# Editing a minibinder against TorS

The target is the bacterial sensor protein TorS.

Target sequence: MFRKRDGEAILARDLKKTCNMMDIVAPVPGTKRILIVDDDPLTAQALVRSLRQDGHDILVIGNGMRALYEIQANPYALVFLEIQISDKSGMYVLREIRRTSPSTCVVVMSVDIPNDEVKEAIERFAQLFLPKPFEMLQVRKLATQALAKADPH

Starting binder: MMTPEDKRRFERLERKMEEKSANSPNGGPLTPEEEAFLRAFDILFHPDDYTEEEKEEAYAAFD

A model of the two together, with the target as the first chain:
Amino acid sequence: MFRKRDGEAILARDLKKTCNMMDIVAPVPGTKRILIVDDDPLTAQALVRSLRQDGHDILVIGNGMRALYEIQANPYALVFLEIQISDKSGMYVLREIRRTSPSTCVVVMSVDIPNDEVKEAIERFAQLFLPKPFEMLQVRKLATQALAKADPH
Amino acid sequence: MMTPEDKRRFERLERKMEEKSANSPNGGPLTPEEEAFLRAFDILFHPDDYTEEEKEEAYAAFD
Repeated sequence: MFRKRDGEAILARDLKKTCNMMDIVAPVPGTKRILIVDDDPLTAQALVRSLRQDGHDILVIGNGMRALYEIQANPYALVFLEIQISDKSGMYVLREIRRTSPSTCVVVMSVDIPNDEVKEAIERFAQLFLPKPFEMLQVRKLATQALAKADPH
Repeated sequence: MMTPEDKRRFERLERKMEEKSANSPNGGPLTPEEEAFLRAFDILFHPDDYTEEEKEEAYAAFD
């Protein structure tokens, strides 16, 4: 397996290239795909731990532009987006997901809301808001709500 | 949908942005260089929204 050195990045779309039978992280038709966009590894790990029990296909990306590239290539039902990612792309990413993937539900995460522009963008474009810090049960409950909302349009 | 050439440009821009972000405090206002990065990425995602002249100008900043 050529990807064992960085196996954390194995995506389900590479299954054809691993036709050796292995099903490390296999997509199941109908399984909801969740993307976590956050460059804080502790936050990303906590979200994965909270959501993994329900069998979702979870990918973590710490870069907003890479996240948009990924969403363009693969459908996602739910995105958790840190609005203040270190590359400063969070508001652009939020707006672009709504523009290009309107069926995708976006949960915005933040420690605070730094100004009225960010507040208005969240209110206008995000389906749900997850304040930091959070608890595992809160995340799972929010994901259930978010997945119910992913189909309003 | 990105052509192979656009994908290579995306990857070059991504690497350059990561190098510059390591030297810029998070949470501050966007510098003119950071704004130029976002514009170049917007062109890659939405090429039909820009003229060829606008694309050349935006990309030349990173040549």

All structures and binding outcomes here were computed, not measured.

## F10L/D42W

With F10L/D42W, the binder was predicted to hold the target less firmly. In the binder's first helix, Phe10 had rested against the target's Met65, Arg66 and Tyr69. In its second helix, Asp42 had hydrogen-bonded to the target's Tyr92. The variant could not be placed reliably, so either the smaller leucine or the bulky tryptophan might have been responsible.

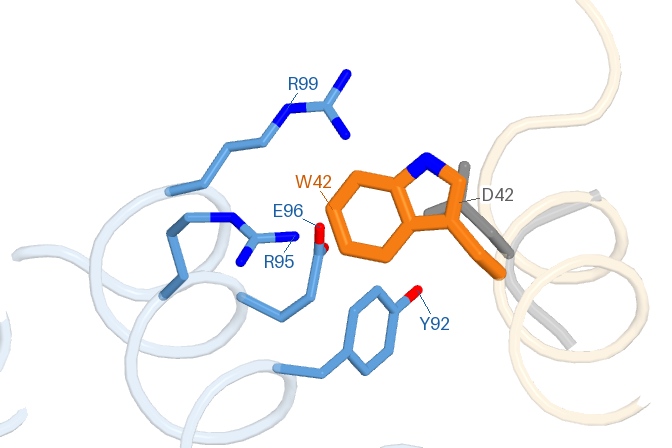
D42W overlaid on the earlier pose, with the old side chain in gray, the new one in orange, and target residues Tyr92, Arg95, Glu96 and Arg99 in blue. Each close-up shows one of several predicted models, with close polar atoms joined by dashes; the discussion ignores those that don't recur across predictions.

## E14Q/D49E

With E14Q/D49E, predicted binding weakened. The binder's Glu14, in the first helix, and Asp49, in a loop, had formed salt bridges with the target's Arg66 and Arg99, respectively. One edit removed a charge and the other lengthened a side chain, but the modelled complex was too uncertain to show which mattered.

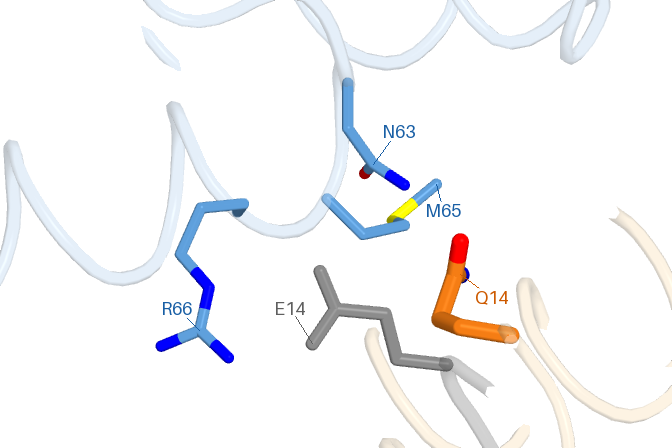
E14Q overlaid on the earlier pose, with target residues Asn63, Met65 and Arg66.

## N26P

If the binder took on N26P, its predicted engagement with the target was preserved. Asn26, in the loop between the binder's helices, had hydrogen-bonded to the backbone of target Gln84 and leaned on target Ser86. Proline only grazed the target's Lys88, while a new salt bridge from binder Asp42 to target Arg99 may have compensated. The starting design remained the running best.

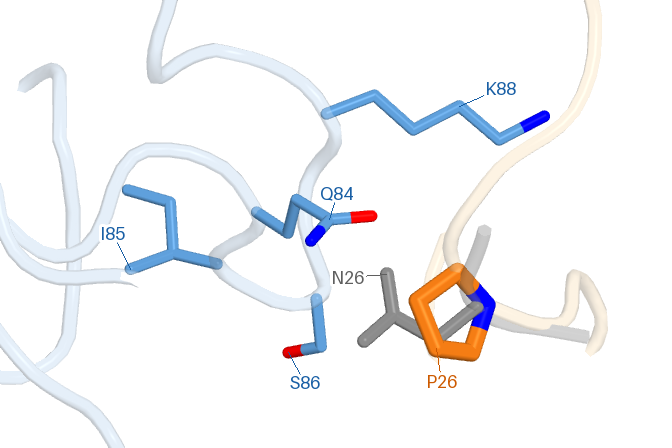
N26P with target residues Gln84, Ile85, Ser86 and Lys88.

## E14L

The E14L variant's affinity was estimated to be far higher than that of the running best. The binder's Glu14 had paired with target Arg66, whereas leucine nestled against both that arginine and target Met65. Binder Glu11 took over the salt bridge, and binder Phe10 lost touch with the arginine.

Methionine and the carbon stem of arginine both offer nonpolar surface, which probably suited leucine. This variant became the running best.

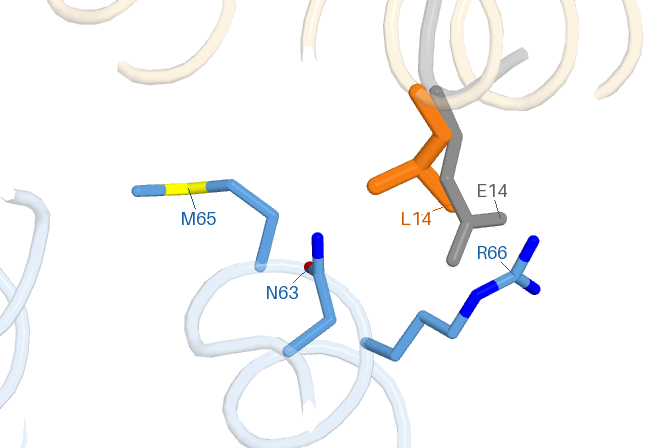
E14L with target residues Asn63, Met65 and Arg66.

## L30P

The L30P form was predicted to grip the target about as tightly. Leu30, in the binder's central loop, had lain against the target's Lys88, which proline only brushed. That contact apparently contributed little, and the edit was set aside.

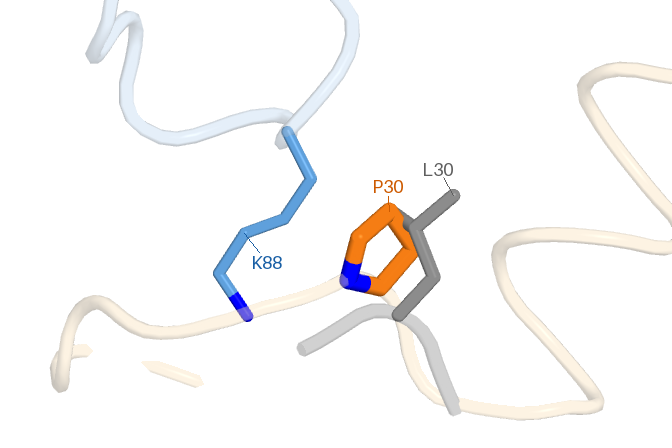
L30P with target residue Lys88.

## N26H/G28A/F41I

N26H/G28A/F41I was expected to weaken binding greatly. In the binder's loop, Asn26 had touched target Ser86 and Gly28 had skimmed target Lys88. Its Phe41, in the second helix, had covered target Met65. No dependable arrangement emerged. Losing glycine's flexibility or the aromatic ring could have hurt, but no edit was tested separately.

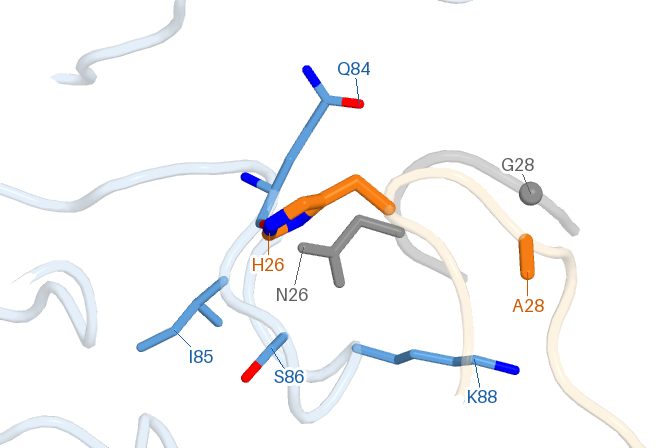
N26H and G28A with target residues Gln84, Ile85, Ser86 and Lys88.

## K7M/L38W

With K7M/L38W, the modelled binder held the target far less firmly. Its Lys7, in the first helix, had lain along target Tyr69, and its Leu38, in the second, against target Tyr92. Tryptophan may have crowded the interface, or the lysine may have been missed. The variant's position was too doubtful to tell.

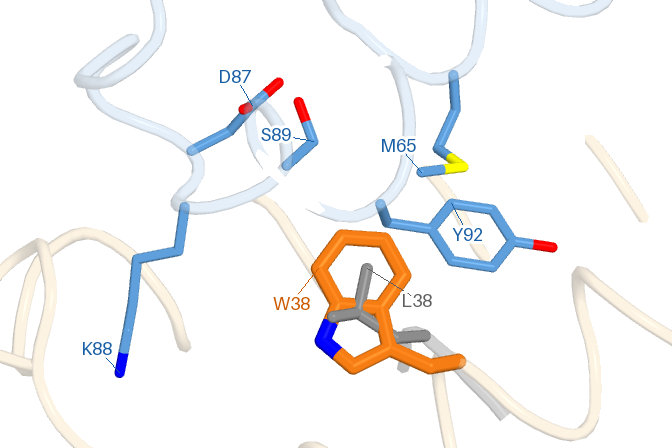
L38W with target residues Met65, Asp87, Lys88, Ser89 and Tyr92.

## L14F/D42I/H46N

With L14F/D42I/H46N, computed binding weakened sharply. The edits replaced the binder's Leu14 against target Met65 and Arg66, its Asp42 hydrogen-bonded to target Tyr92, and its loop residue His46 hydrogen-bonded to target Glu96 and Arg99. Isoleucine's side chain cannot form hydrogen bonds, but with three edits and no trustworthy pose, the cause stayed open.

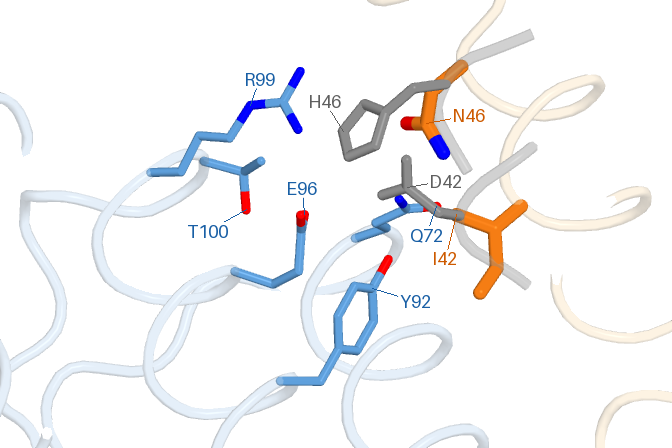
D42I and H46N overlaid on the earlier pose, with target residues Gln72, Tyr92, Glu96, Arg99 and Thr100.

## L14F/S21G/L30P

If the binder took on L14F/S21G/L30P, its predicted engagement was severely impaired. Besides the binder's Leu14 and Leu30, this candidate replaced its Ser21, which had lightly touched target Ser86 and Asp87. The prediction settled on no clear binding mode. Since L30P alone had been neutral, the likelier causes were an oversized ring beside target Met65 and Arg66, or glycine loosening the first helix.

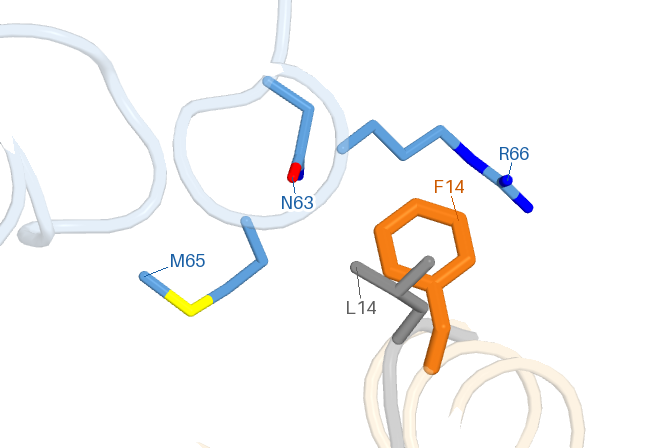
L14F with target residues Asn63, Met65 and Arg66.

## M17S/F45L

The M17S/F45L variant's affinity was estimated to be far lower than that of the running best. The binder's Met17, in the first helix, had contacted target Met65 and Asp87. Its Phe45, in the second, had sat against target Leu68, Tyr69 and Gln72. Both edits shrank nonpolar side chains and may have left gaps, though the uncertain model could not confirm this.

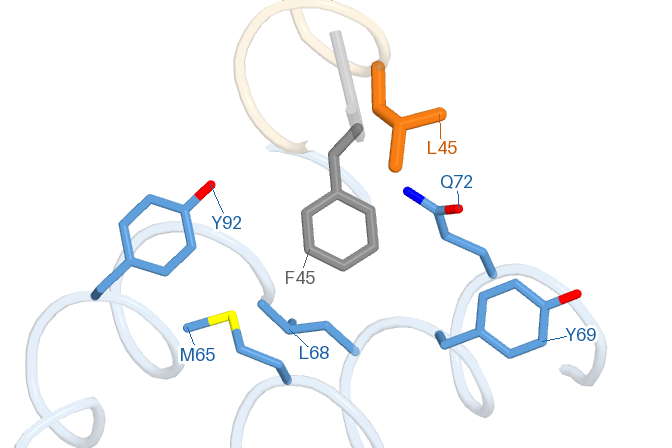
F45L overlaid on the earlier pose, with target residues Met65, Leu68, Tyr69, Gln72 and Tyr92.

## K7R

The K7R form was predicted to grip the target far less tightly. The binder's Lys7 had rested on target Tyr69, and with arginine the complex could no longer be modelled with confidence. Arginine keeps the positive charge and often sits well against aromatic rings, so the contacts did not explain the drop.

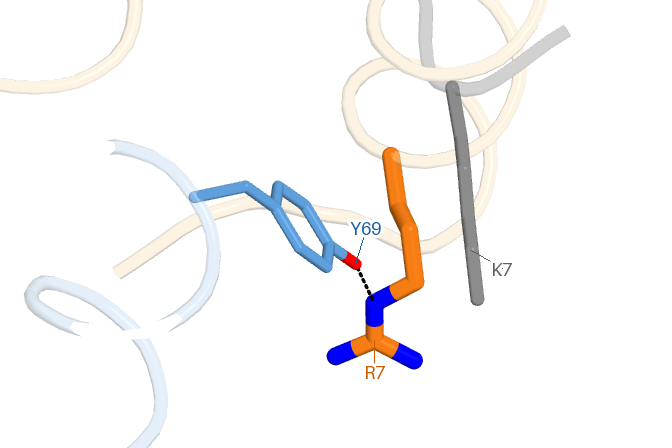
K7R with target residue Tyr69.

## N26P/L30P/E34Q

N26P/L30P/E34Q was expected to improve binding. The binder's Pro26 gave up the asparagine's contact with target Ser86 and just reached target Lys88, while its Pro30 lay against that lysine as leucine had. In the second helix, Gln34 kept the glutamate's packing against the lysine but lost the salt bridge. Binder Lys7 also left target Tyr69.

The prolines may have stiffened the loop, but each had been neutral alone and E34Q was never isolated. All three edits entered the running best.

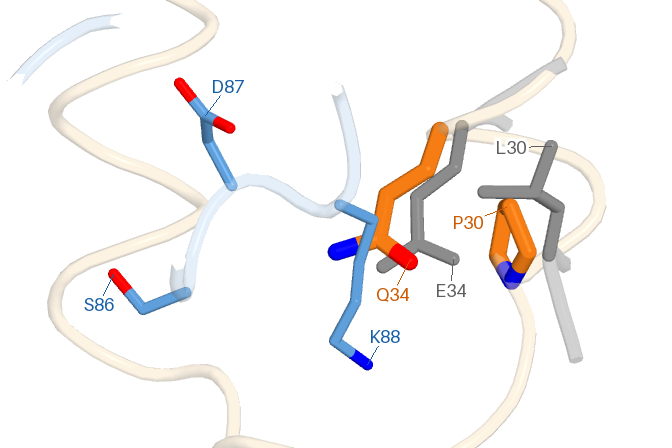
E34Q and L30P with target residues Ser86, Asp87 and Lys88.

## E11F/D42E

With E11F/D42E, the binder was predicted to hold the target more firmly. In its first helix, Phe11 traded the glutamate's salt bridge with target Arg66 for packing against target Tyr69. Binder Glu42 kept the hydrogen bond to target Tyr92 and added a salt bridge to target Arg99, though it still sat near the like-charged target Glu96. Binder Glu18 also gained contact with target Asn63.

Either the new aromatic contact or the longer acid's reach could have helped, and both edits were carried forward.

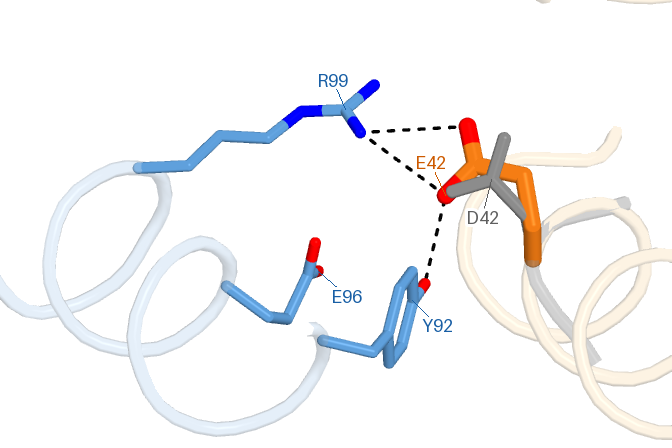
D42E with target residues Tyr92, Glu96 and Arg99.

## G27N

With G27N, predicted binding held steady. The backbone of the binder's loop residue Gly27 had hydrogen-bonded to target Lys88, whereas asparagine made only glancing contact with that lysine and target Gln84. Binder Pro29 supplied a backbone bond to the lysine instead, perhaps evening things out. The edit was not kept.

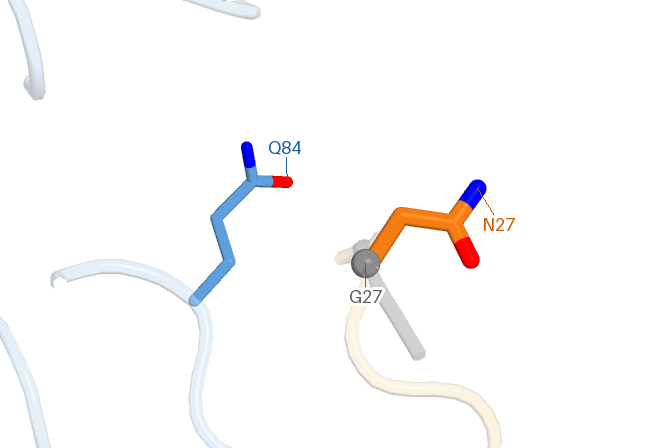
G27N with target residue Gln84.

## E42V

If the binder took on E42V, its predicted engagement was greatly impaired. Valine still touched target Tyr92 but lost the glutamate's hydrogen bond to it and the salt bridge to target Arg99. Binder His46 stopped packing against target Glu96, while binder Phe45 gained contact with target Tyr69. The polar bonds apparently outweighed any repulsion between the two glutamates.

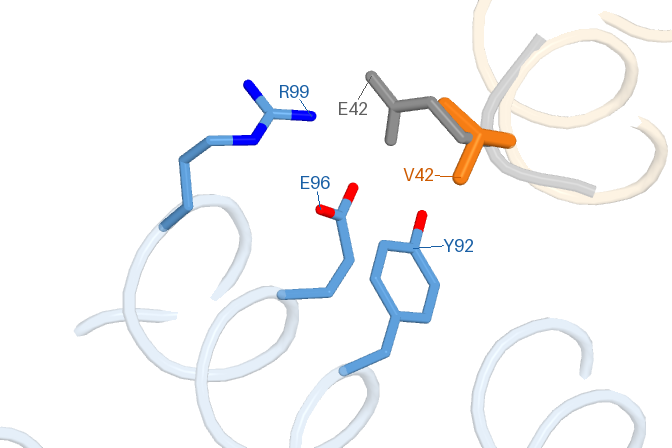
E42V with target residues Tyr92, Glu96 and Arg99.

## M17W/E18H

The M17W/E18H variant's affinity was estimated to be far below that of the running best. In the binder's first helix, Met17 had fitted against target Met65 and Asp87, and Glu18 had touched target Asn63 and formed a salt bridge with target Arg66. Added bulk or lost charge might explain the result, but no credible placement was found to distinguish them.

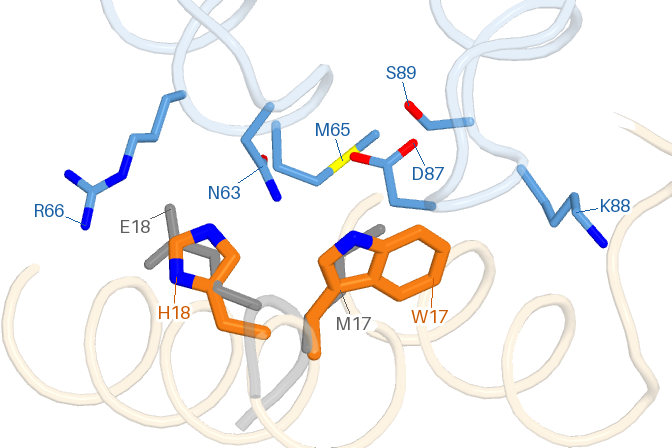
M17W and E18H overlaid on the earlier pose, with target residues Asn63, Met65, Arg66, Asp87, Lys88 and Ser89.

## G27D

The G27D form was predicted to grip the target about as tightly. Aspartate kept the glycine's backbone hydrogen bond to target Lys88, and binder Pro29 replaced binder Pro25 as another backbone partner for that lysine. The binder's Ser24 gained a backbone bond to target Ser86, and its Pro26 met target Gln84. The loop seemed to rearrange its contacts without net benefit, so the running best stood.

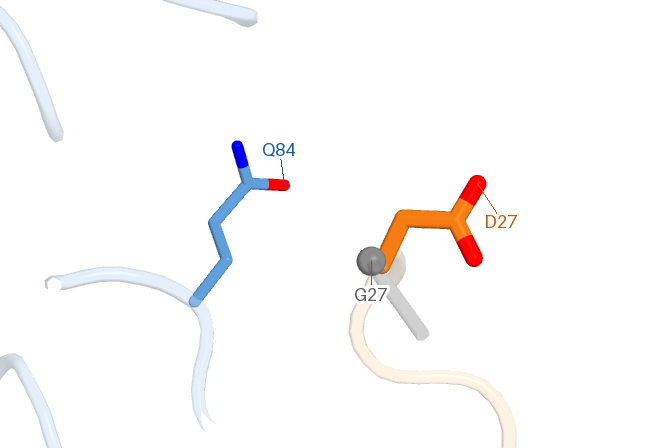
G27D with target residue Gln84.

## The final design

The best design overall carried E11F/E14L/N26P/L30P/E34Q/D42E. It was predicted to bind far better than the starting binder, with a confidently modelled interface.

Final sequence: MMTPEDKRRFFRLLRKMEEKSANSPPGGPPTPEQEAFLRAFEILFHPDDYTEEEKEEAYAAFD

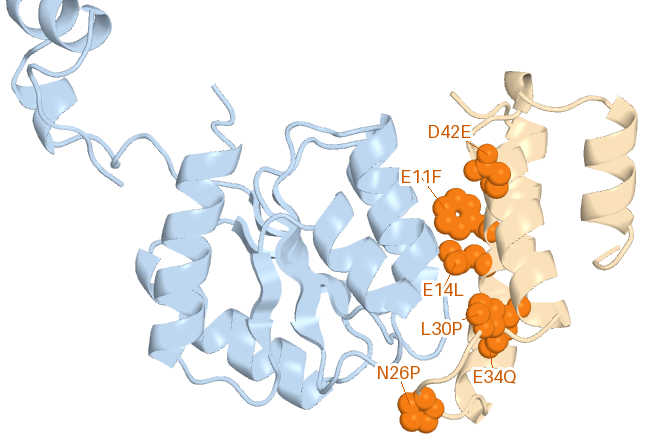
The final complex, with the target in pale blue, the binder in pale orange, and side chains that differ from the start as orange spheres.

## What TorS wants from a binder

The predictions favored nonpolar side chains over the target's Met65, Arg66, Leu68 and Tyr69. Leucine at binder position 14 was the clearest single gain, accompanied in the final design by Met17 and phenylalanines at 10, 11, 41 and 45. Binder Glu18 supplied a charge partner for target Arg66.

Around the target's Tyr92, Glu96 and Arg99, they favored polar partners: an acid at binder position 42, supported by His46 and Asp49. Near the target's Lys88, the binder's loop relied on backbone hydrogen bonds and tolerated several side chains, with Pro26, Pro30 and Gln34 favored as a set.

The clearest edits to avoid were valine at binder position 42 and arginine at 7. Larger rings at 14, 17 or 38 and smaller side chains at 10, 17, 41 or 45 also fared poorly in the predictions, but only alongside other edits, so those warnings are less certain.